Researcher: How does a nanobody grip a site that mixes charged side chains, exposed backbone and hydrophobic patches? Polar groups need new partners when they lose water, while nonpolar surfaces need a close fit. Our target is an acetyltransferase from Paenibacillaceae.

Target sequence: MTYTYRKDRTNIDWTQVTRLLNGFGLTDCTPEQTERAFVNSAVNVFVFDGGQLIGCGRALSDGISQAAVYNIAVDEAYHHQGLGKKIIALILEETAGCNVVLYTHPDTVGWYEEQGFRRMKTGLALYHPDRISKLAGMGFI

Starting nanobody: EVKLVESGGGLVQPGGSLRLSCAASGRISSIGSMGWYRQTPGKQRDLVAGIRLNDDTKYGDSVKGRFTISRDNTKNTVYLQMNSLKPEDTAVYYCAAIPALFGGHDGSYYWGQGTQVTVSS

Co-folded model of the target and the binder:
Amino acid sequence: MTYTYRKDRTNIDWTQVTRLLNGFGLTDCTPEQTERAFVNSAVNVFVFDGGQLIGCGRALSDGISQAAVYNIAVDEAYHHQGLGKKIIALILEETAGCNVVLYTHPDTVGWYEEQGFRRMKTGLALYHPDRISKLAGMGFI
Amino acid sequence: EVKLVESGGGLVQPGGSLRLSCAASGRISSIGSMGWYRQTPGKQRDLVAGIRLNDDTKYGDSVKGRFTISRDNTKNTVYLQMNSLKPEDTAVYYCAAIPALFGGHDGSYYWGQGTQVTVSS
């Protein structure tokens, strides 16, 4: 089985991307908001099985020294095949030369450590007031 | 921290029905997508059915039209209604969940202990 990995936004169906991300609870966005987030991101990755979107990821970056990873998701029917790791690898290739940071669910930290990320001891977050109680209750802070 | 407990497995004749339940407990806020996988001896676990936070569902090809996944958010429980059972459906069925917000890949599954379903005359 060969999947297509794309880094461009040509003819992307933002409804499909939004359903994938909202479905896992990574975002709560409209397709227009999702598109804007990806347009404003220096790196986009989309994964397709034929015409079906099965994965995505993005990174914010200045293109010089700093990058932040967001919205890594893979359709669960396609899990256990290394697709998530490849999305991360493609993002890291595009952000070579940068410090790359992220924050993630406490139970997911180990997965990123397997890919070379280290726990950041001096990380600080100012989460939006509407989200901070939920994130604290889940152990993000 | 998150615990998943399956129930409802058993022995059933071909053409029969079973309803599996998976009750979640512990840190419920960490639970995002939930679903069912099954495994026969010597094979990998295969996705049977999944249900996402937005209620989108997915089904394995061999069970479409026969199995229905549903969620009762008030009980933190996911159900698998299995109709028109075939001998090929015989397997251990595992409840699974993925962490909310930053899950969505295969490194972060919570698993139940499994419940046996046997379809045999």
């Amino acid at each position: 089985m060969t999947y297509t990995y794309r880094k461009d936004r040509t003819n992307i169906d933002w409804t499909q991307v939004t359903r994938l991300l909202n479905g896992f609870g990574l975002t709560d966005c409209t397709p227009e908001q999702t598109e804007r987030a990806f347009v404003n991101s220096a790196v986009n990755v989309f994964v397709f099985d034929g015409g079906q979107l099965i994965g995505c990821g993005r990174a914010l970056s200045d293109g010089i020294s700093q990058a932040a990873v967001y919205n890594i998701a893979v359709d669960e029917a396609y899990h256990h095949q290394g697709l998530g790791k490849k999305i991360i690898a493609l993002i890291l290739e595009e952000t070579a030369g940068c410090n790359v940071v992220l924050y993630t669910h406490p139970d997911t930290v180990g997965w990123y450590e397997e890919q070379g990320f280290r726990r950041m001891k001096t990380g600080l977050a100012l989460y939006h007031p509407d989200r901070i109680s939920k994130l604290a209750g889940m152990g993000f802070i | 921290e998150v615990k998943l407990v399956e129930s409802g497995g058993g022995l059933v004749q071909p053409g029969g029905s079973l309803r599996l339940s998976c009750a979640a407990s512990g840190r419920i806020s960490s639970i995002g997508s939930m679903g069912w996988y099954r495994q026969t001896p010597g094979k990998q676990r295969d996705l049977v059915a999944g249900i996402r936070l937005n209620d989108d569902t997915k089904y394995g090809d061999s069970v479409k039209g026969r199995f229905t996944i549903s969620r009762d958010n008030t009980k933190n429980t996911v159900y698998l209604q299995m109709n028109s059972l075939k001998p090929e459906d015989t397997a251990v069925y595992y409840c699974a969940a993925i962490p909310a917000l930053f899950g969505g890949h295969d490194g972060s599954y919570y698993w139940g202990q499994g419940t046996q379903v046997t379809v045999s005359s």

Modeller: Every structure and binding effect here is computed rather than measured. Each round mutates the nanobody and is compared with its parent, the best design so far. Numbering runs sequentially along each chain.

Researcher: Take Arg52Lys/Pro99Leu. Arg52 in CDR2 forms salt bridges with target Asp75 and Glu76, and Pro99 in CDR3 rests against target His105.

Modeller: The pair ranks far lower, with no reliable binding pose. Lysine keeps the charge, so arginine's geometry may matter, or proline's rigidity.

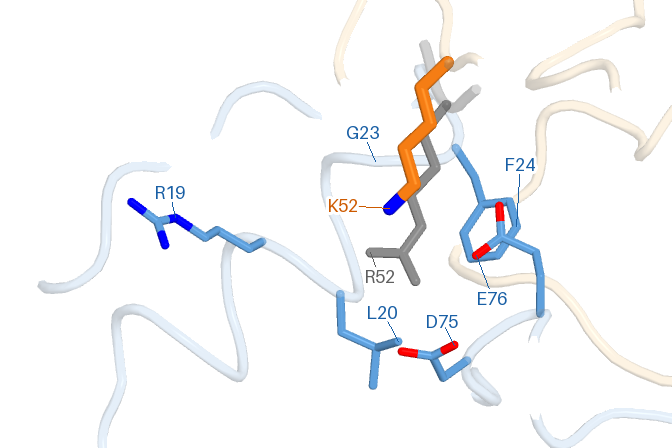
Arg52Lys near target Asp75 and Glu76, with the old side chain gray, the new one orange and target residues blue. Only one of the repeated predictions is pictured each time, with dashes for its possible hydrogen bonds; the description keeps to bonds found in a majority of the models.

Researcher: What about Leu53Tyr/Gly103Val? Leu53 in CDR2 hydrogen-bonds backbone to backbone with target Gly23, while Gly103 in CDR3 grazes target Phe24, Leu26 and Ile72.

Modeller: The predicted effect is strongly negative. The binder cannot be placed with confidence, so crowding by either larger residue is only a guess.

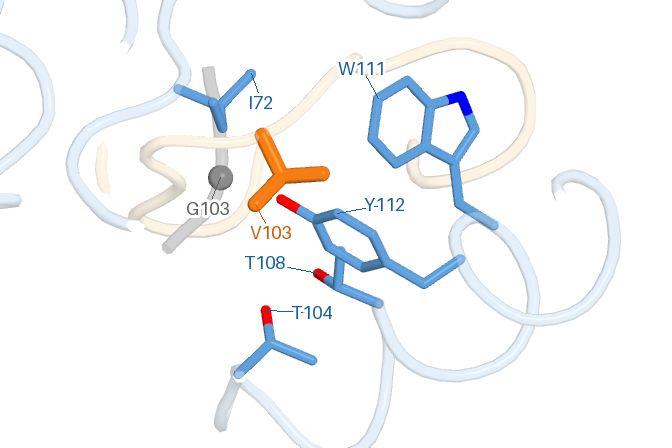
Gly103Val overlaid on the parent's pose, near target Ile72 and Trp111.

Researcher: And Leu101Phe/Tyr109Asp, both in CDR3? Leu101 contacts target Gly25, Met138 and Phe140, and Tyr109 hydrogen-bonds to target His79.

Modeller: It is far inferior by the score, and the pose is uncertain. A rigid ring may fit poorly at 101, or the lost tyrosine may matter.

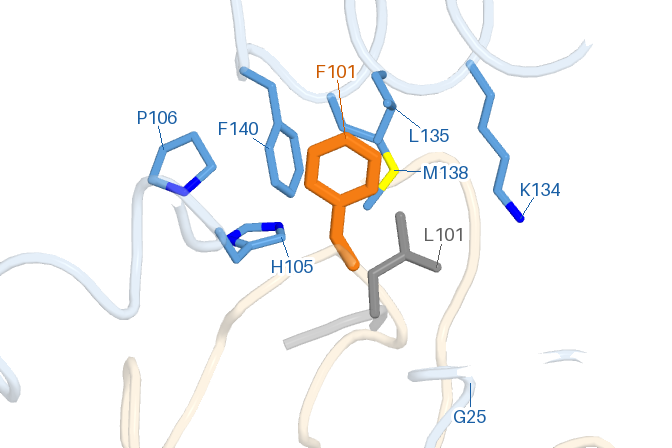
Leu101Phe overlaid on the parent's pose, near target Met138 and Phe140.

Researcher: Asp56 in CDR2 forms a salt bridge with target Arg19. What does Asp56Trp do?

Modeller: It is predicted to be very harmful, leaving no dependable pose. This single mutation suggests that the charge pairing matters, though tryptophan's bulk could contribute.

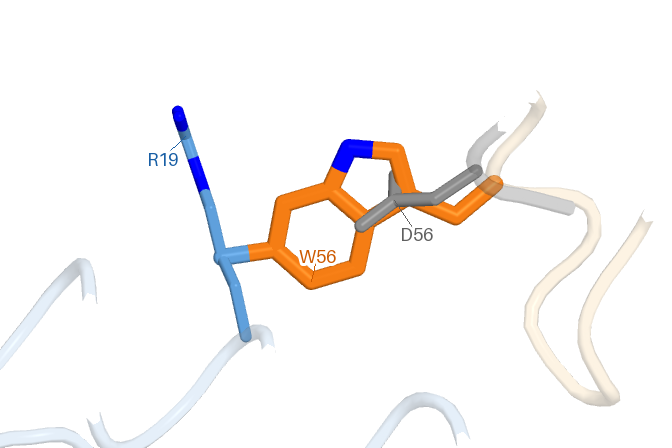
Asp56Trp beside target Arg19.

Researcher: Next is Gly50Tyr/His105Asp. Gly50 in CDR2 hardly reaches target Glu76, and the binder's His105, in CDR3, lies against target Ile72 and Trp111.

Modeller: This ranks higher and becomes the parent. Tyr50 hydrogen-bonds to target Asp75 and leans on Glu76. Asp105 hydrogen-bonds to the backbone of target His80, Gly82 and Leu83, plausibly because backbone NH groups suit a carboxylate. Neighbouring contacts also rearrange, and neither mutation can take sole credit.

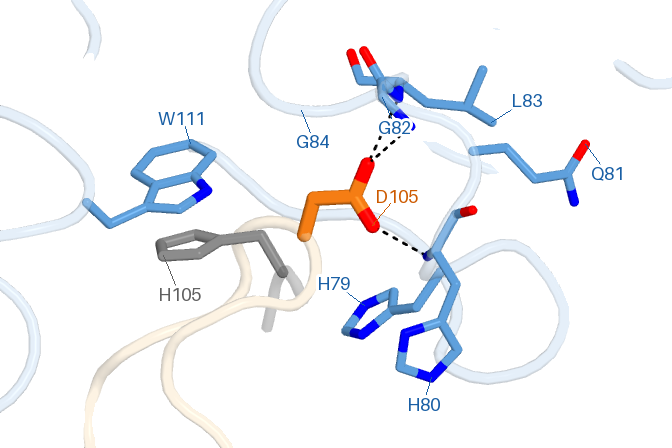
His105Asp beside target His80, Gly82, Leu83 and Trp111.

Researcher: How about Leu101Met? Leu101 still touches target Gly25, Met138 and Phe140, and its backbone bonds to that of target Phe24.

Modeller: It is predicted to be beneficial and is carried forward. Met101 keeps the backbone bond and nestles against target Leu135, Met138 and Phe140. A flexible, unbranched chain probably follows this hydrophobic patch better.

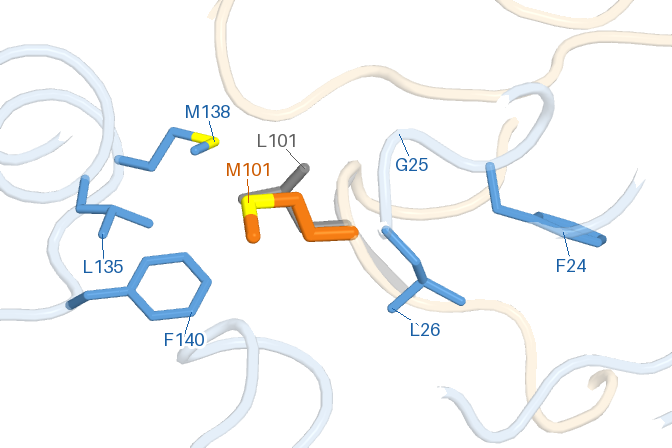
Leu101Met among target Leu135, Met138 and Phe140.

Researcher: Consider Ser29Tyr/Arg52His. Ser29 in CDR1 skims target Gly137 and Met138, while Arg52 still pairs with target Asp75 and Glu76.

Modeller: That ranks far below the parent, without a trustworthy pose. Histidine, short and mostly uncharged, probably cannot replace those salt bridges, although Tyr29 may share the blame.

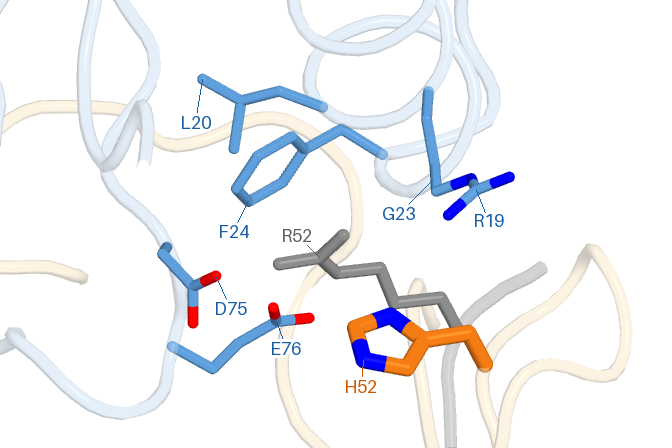
Arg52His near target Asp75 and Glu76.

Researcher: And Lys58Thr/Phe102Leu? Lys58 in CDR2 forms a salt bridge with target Asp75, and Phe102 in CDR3 sits against target Thr108, Trp111 and Tyr112.

Modeller: The combination is predicted to be strongly deleterious. Thr58 makes no lasting contact, and Leu102 retains only target Thr108. Losing either the charge pair or the aromatic packing could explain it.

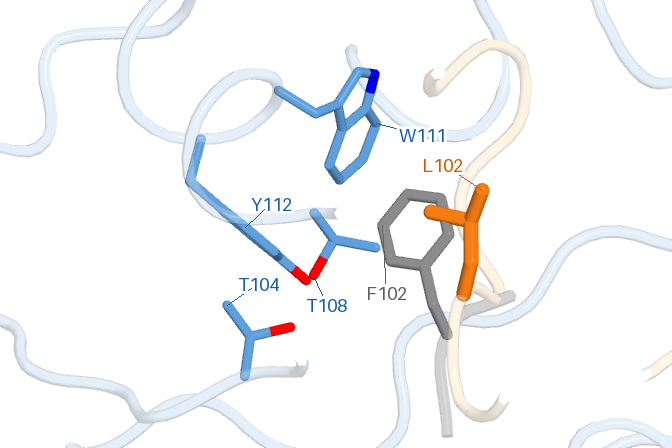
Phe102Leu near target Thr108, Trp111 and Tyr112.

Researcher: What of Arg27Tyr/Gly103Leu? Arg27 in CDR1 brushes target Asp107 and Met138, and Gly103 now shares a backbone hydrogen bond with target Val74.

Modeller: By the score, it is much inferior. Tyr27 only grazes target Gly137. Leu103 meets target Ile72 and Trp111, but its backbone bond is gone, and binder Phe102 loses touch with that tryptophan. The added side chain may displace the loop.

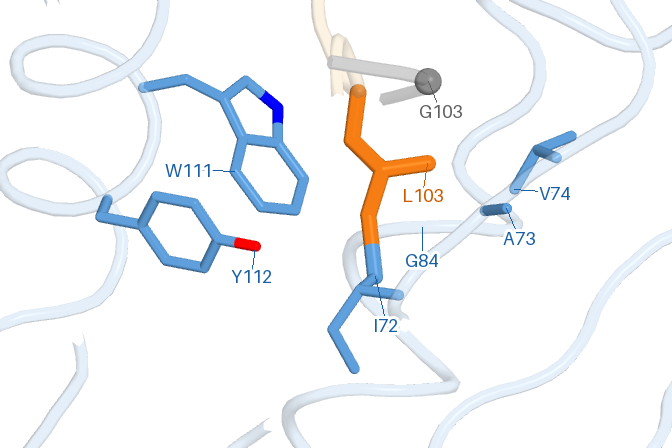
Gly103Leu near target Ile72, Val74 and Trp111, with the parent overlaid on the new pose.

Researcher: Then Phe102Arg/Gly103Ser, changing the ring against target Trp111 and Tyr112 and the glycine bonded to target Val74?

Modeller: The predicted effect is large and negative. Arg102 hydrogen-bonds to target His79, and Ser103 to target Thr104 and Tyr112. These new bonds apparently fail to repay the lost aromatic packing and backbone pairing.

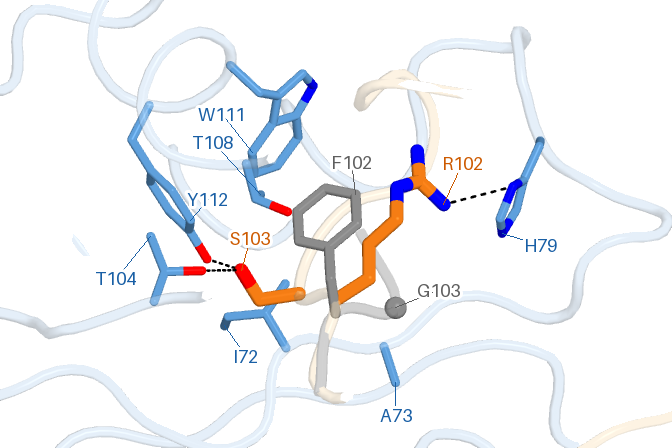
Phe102Arg/Gly103Ser among target His79, Thr104, Trp111 and Tyr112.

Researcher: How does Asp106Tyr/Ser108Leu fare in CDR3? Asp106 hydrogen-bonds to target His80, and Ser108 touches target Thr108.

Modeller: It ranks much lower. Leu108 adds contact with target Trp111, but Tyr106 scarcely reaches target His80. The lost bond or the extra bulk may be responsible.

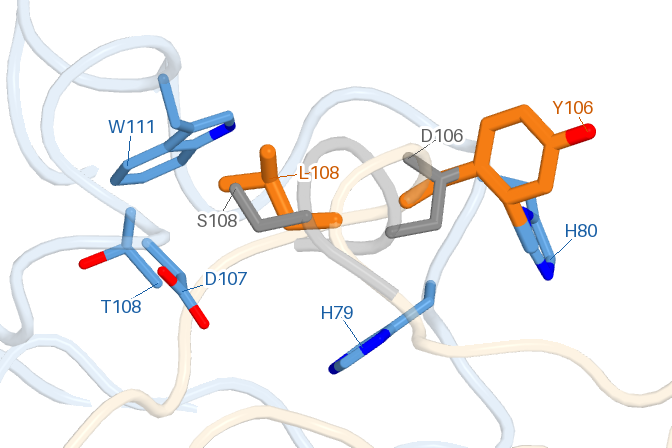
Asp106Tyr/Ser108Leu near target His80, Thr108 and Trp111.

Researcher: And Asn54Lys/Phe102Tyr? Asn54 in CDR2 bonds to the backbone of target Arg19, and Phe102 contacts target Thr108, Trp111 and Tyr112.

Modeller: This is predicted to be highly harmful. Lys54 trades that bond for a salt bridge with target Asp28, while Tyr102 loses target Tyr112. Its hydroxyl may be unwelcome there, but the effects cannot be separated.

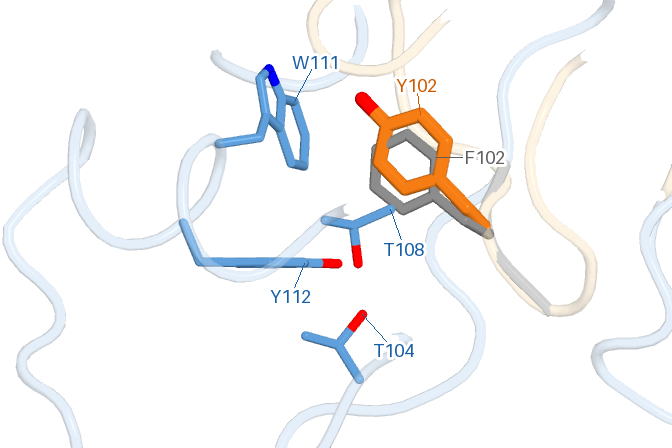
Phe102Tyr near target Thr108, Trp111 and Tyr112.

Researcher: What about Asp105Met/Asp106Gln? In this parent both aspartates hydrogen-bond to target His80, Asp105 to its backbone.

Modeller: The variant ranks far lower, and no convincing pose emerges. One or both carboxylates may help anchor CDR3.

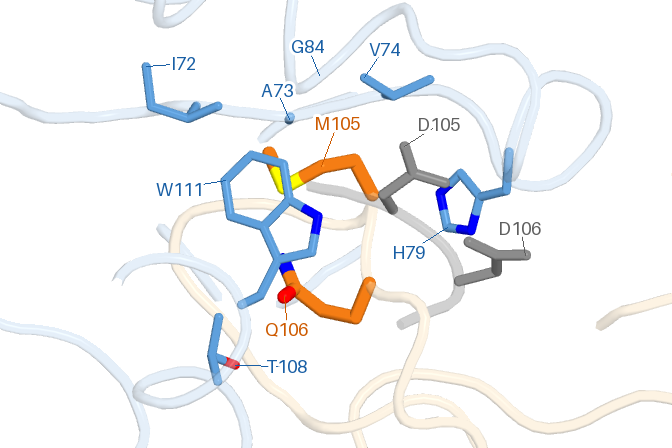
Asp105Met/Asp106Gln near target His79, Gly84 and Trp111.

Researcher: Now Asp56Met/Tyr110Glu. Asp56 pairs with target Arg19, and Tyr110 in CDR3 hydrogen-bonds to target Asp107.

Modeller: It is predicted to be very deleterious, with the pose unresolved. Methionine cannot make the salt bridge, and glutamate might repel target Asp107.

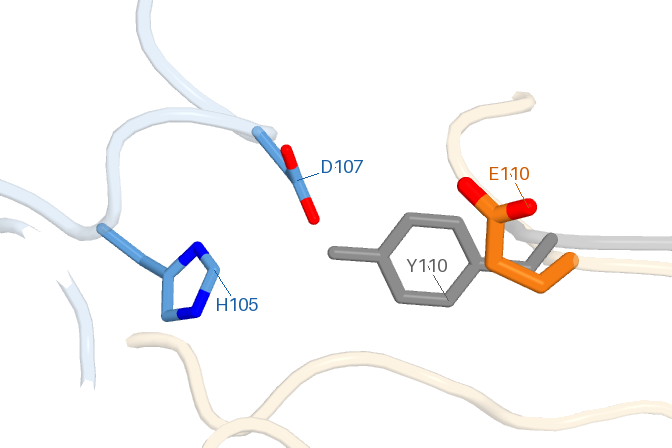
Tyr110Glu near target His105 and Asp107.

Researcher: And Asn54Ser/Asp105Leu? The old residues bond to the target's backbone, at Arg19 and His80 respectively.

Modeller: The parent is far superior by the score. Ser54 just brushes target Gly23, and Leu105 lies against target Trp111. Both backbone bonds disappear, and hydrophobic contact seems a poor substitute.

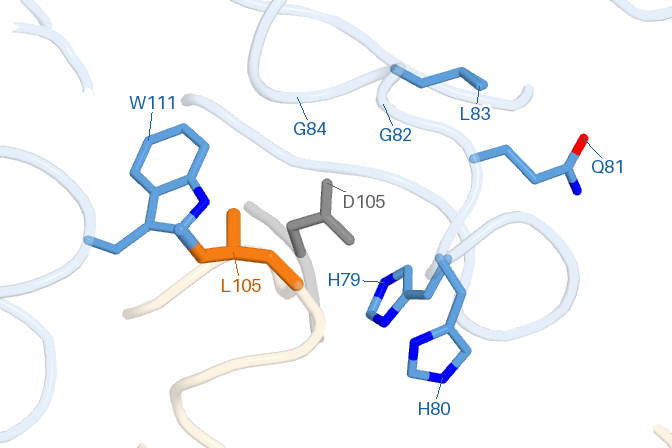
Asp105Leu near target His80, Gly82 and Trp111.

Researcher: What does Ser29Gln/Ser108Pro do? Ser29 lightly touches target Gly137 and Met138, and Ser108 rests on target Thr108.

Modeller: The pair is predicted to be helpful and gives the new parent. Gln29 contacts target Gly137 and Met138, hydrogen-bonding to the glycine's backbone. Pro108 has no stable contact, but binder Asp105 gains a bond to target Trp111, while binder Tyr109 loses target His79. Glutamine's reach or proline's stiffening of the loop could account for the gain.

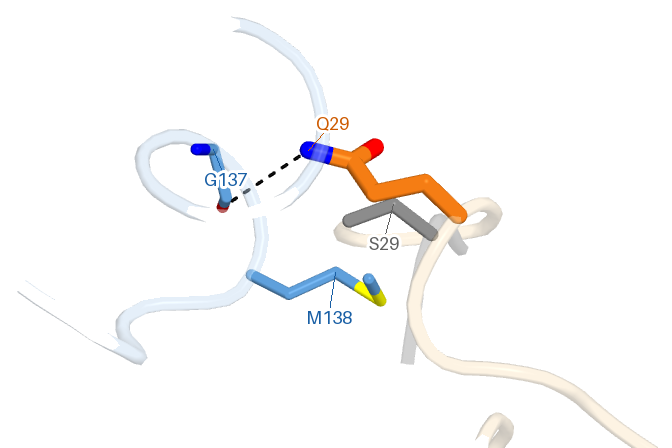
Ser29Gln beside target Gly137 and Met138.

Researcher: And Tyr50Gly/Asp106Ile? Tyr50 bonds to target Asp75 and touches Glu76, while Asp106 now rests against target Trp111.

Modeller: That ranks lower, so the parent stays. Gly50 makes no persistent contact, whereas Ile106 still touches target Trp111 and bonds through its backbone to target His80. Losing the tyrosine looks the likelier cause, though this round does not isolate it.

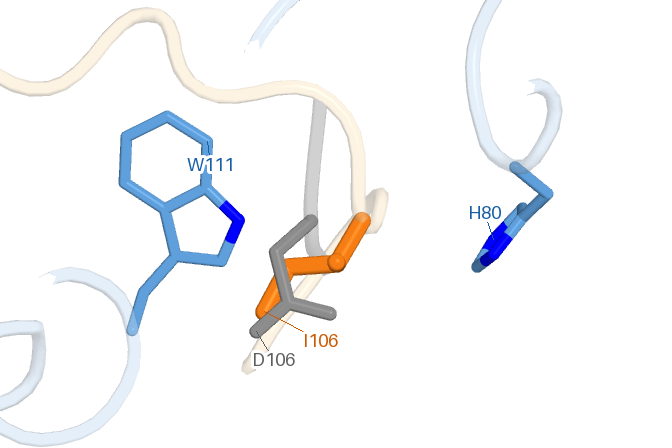
Asp106Ile near target His80 and Trp111.

Researcher: Which design comes out best overall?

Modeller: The one carrying Ser29Gln/Gly50Tyr/Leu101Met/His105Asp/Ser108Pro. It ranks far higher than the start, and its interface is confidently predicted.

Final sequence: EVKLVESGGGLVQPGGSLRLSCAASGRIQSIGSMGWYRQTPGKQRDLVAYIRLNDDTKYGDSVKGRFTISRDNTKNTVYLQMNSLKPEDTAVYYCAAIPAMFGGDDGPYYWGQGTQVTVSS

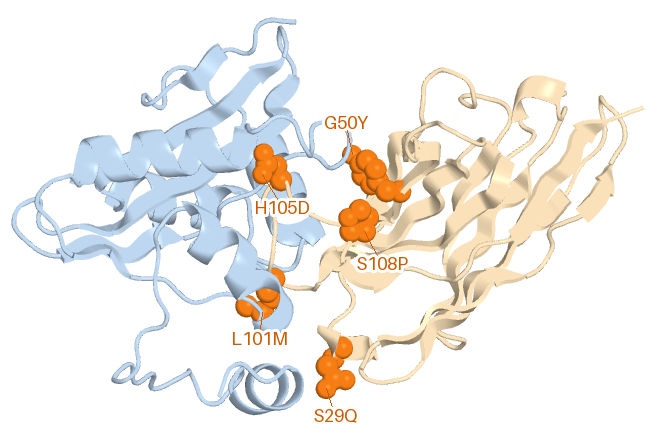
The final complex, with the target pale blue, the binder pale orange and side chains that differ from the start as orange spheres.

Researcher: So what does this target want from a binder?

Modeller: In CDR2, the predictions favor complementary polar groups: Arg52, Lys58 and Tyr50 facing the acidic patch of target Asp75 and Glu76, and Asp56 opposite target Arg19.

In CDR3, they favor flexible, hydrophobic Met101 against target Leu135, Met138 and Phe140, and a plain aromatic ring at 102 against target Trp111 and Tyr112. Glycine at 103 pairs with the target's backbone, Asp105 bonds to the backbone around target Gly82, and Tyr110 meets target Asp107. Gln29 and Pro108 are favored together.

They disfavor variants that break the existing salt bridges, add a side chain at 103, or exchange backbone hydrogen bonds for hydrophobic bulk. Only Asp56Trp and Leu101Met are assessed alone, so the other preferences are inferences from paired mutations and modelled contacts.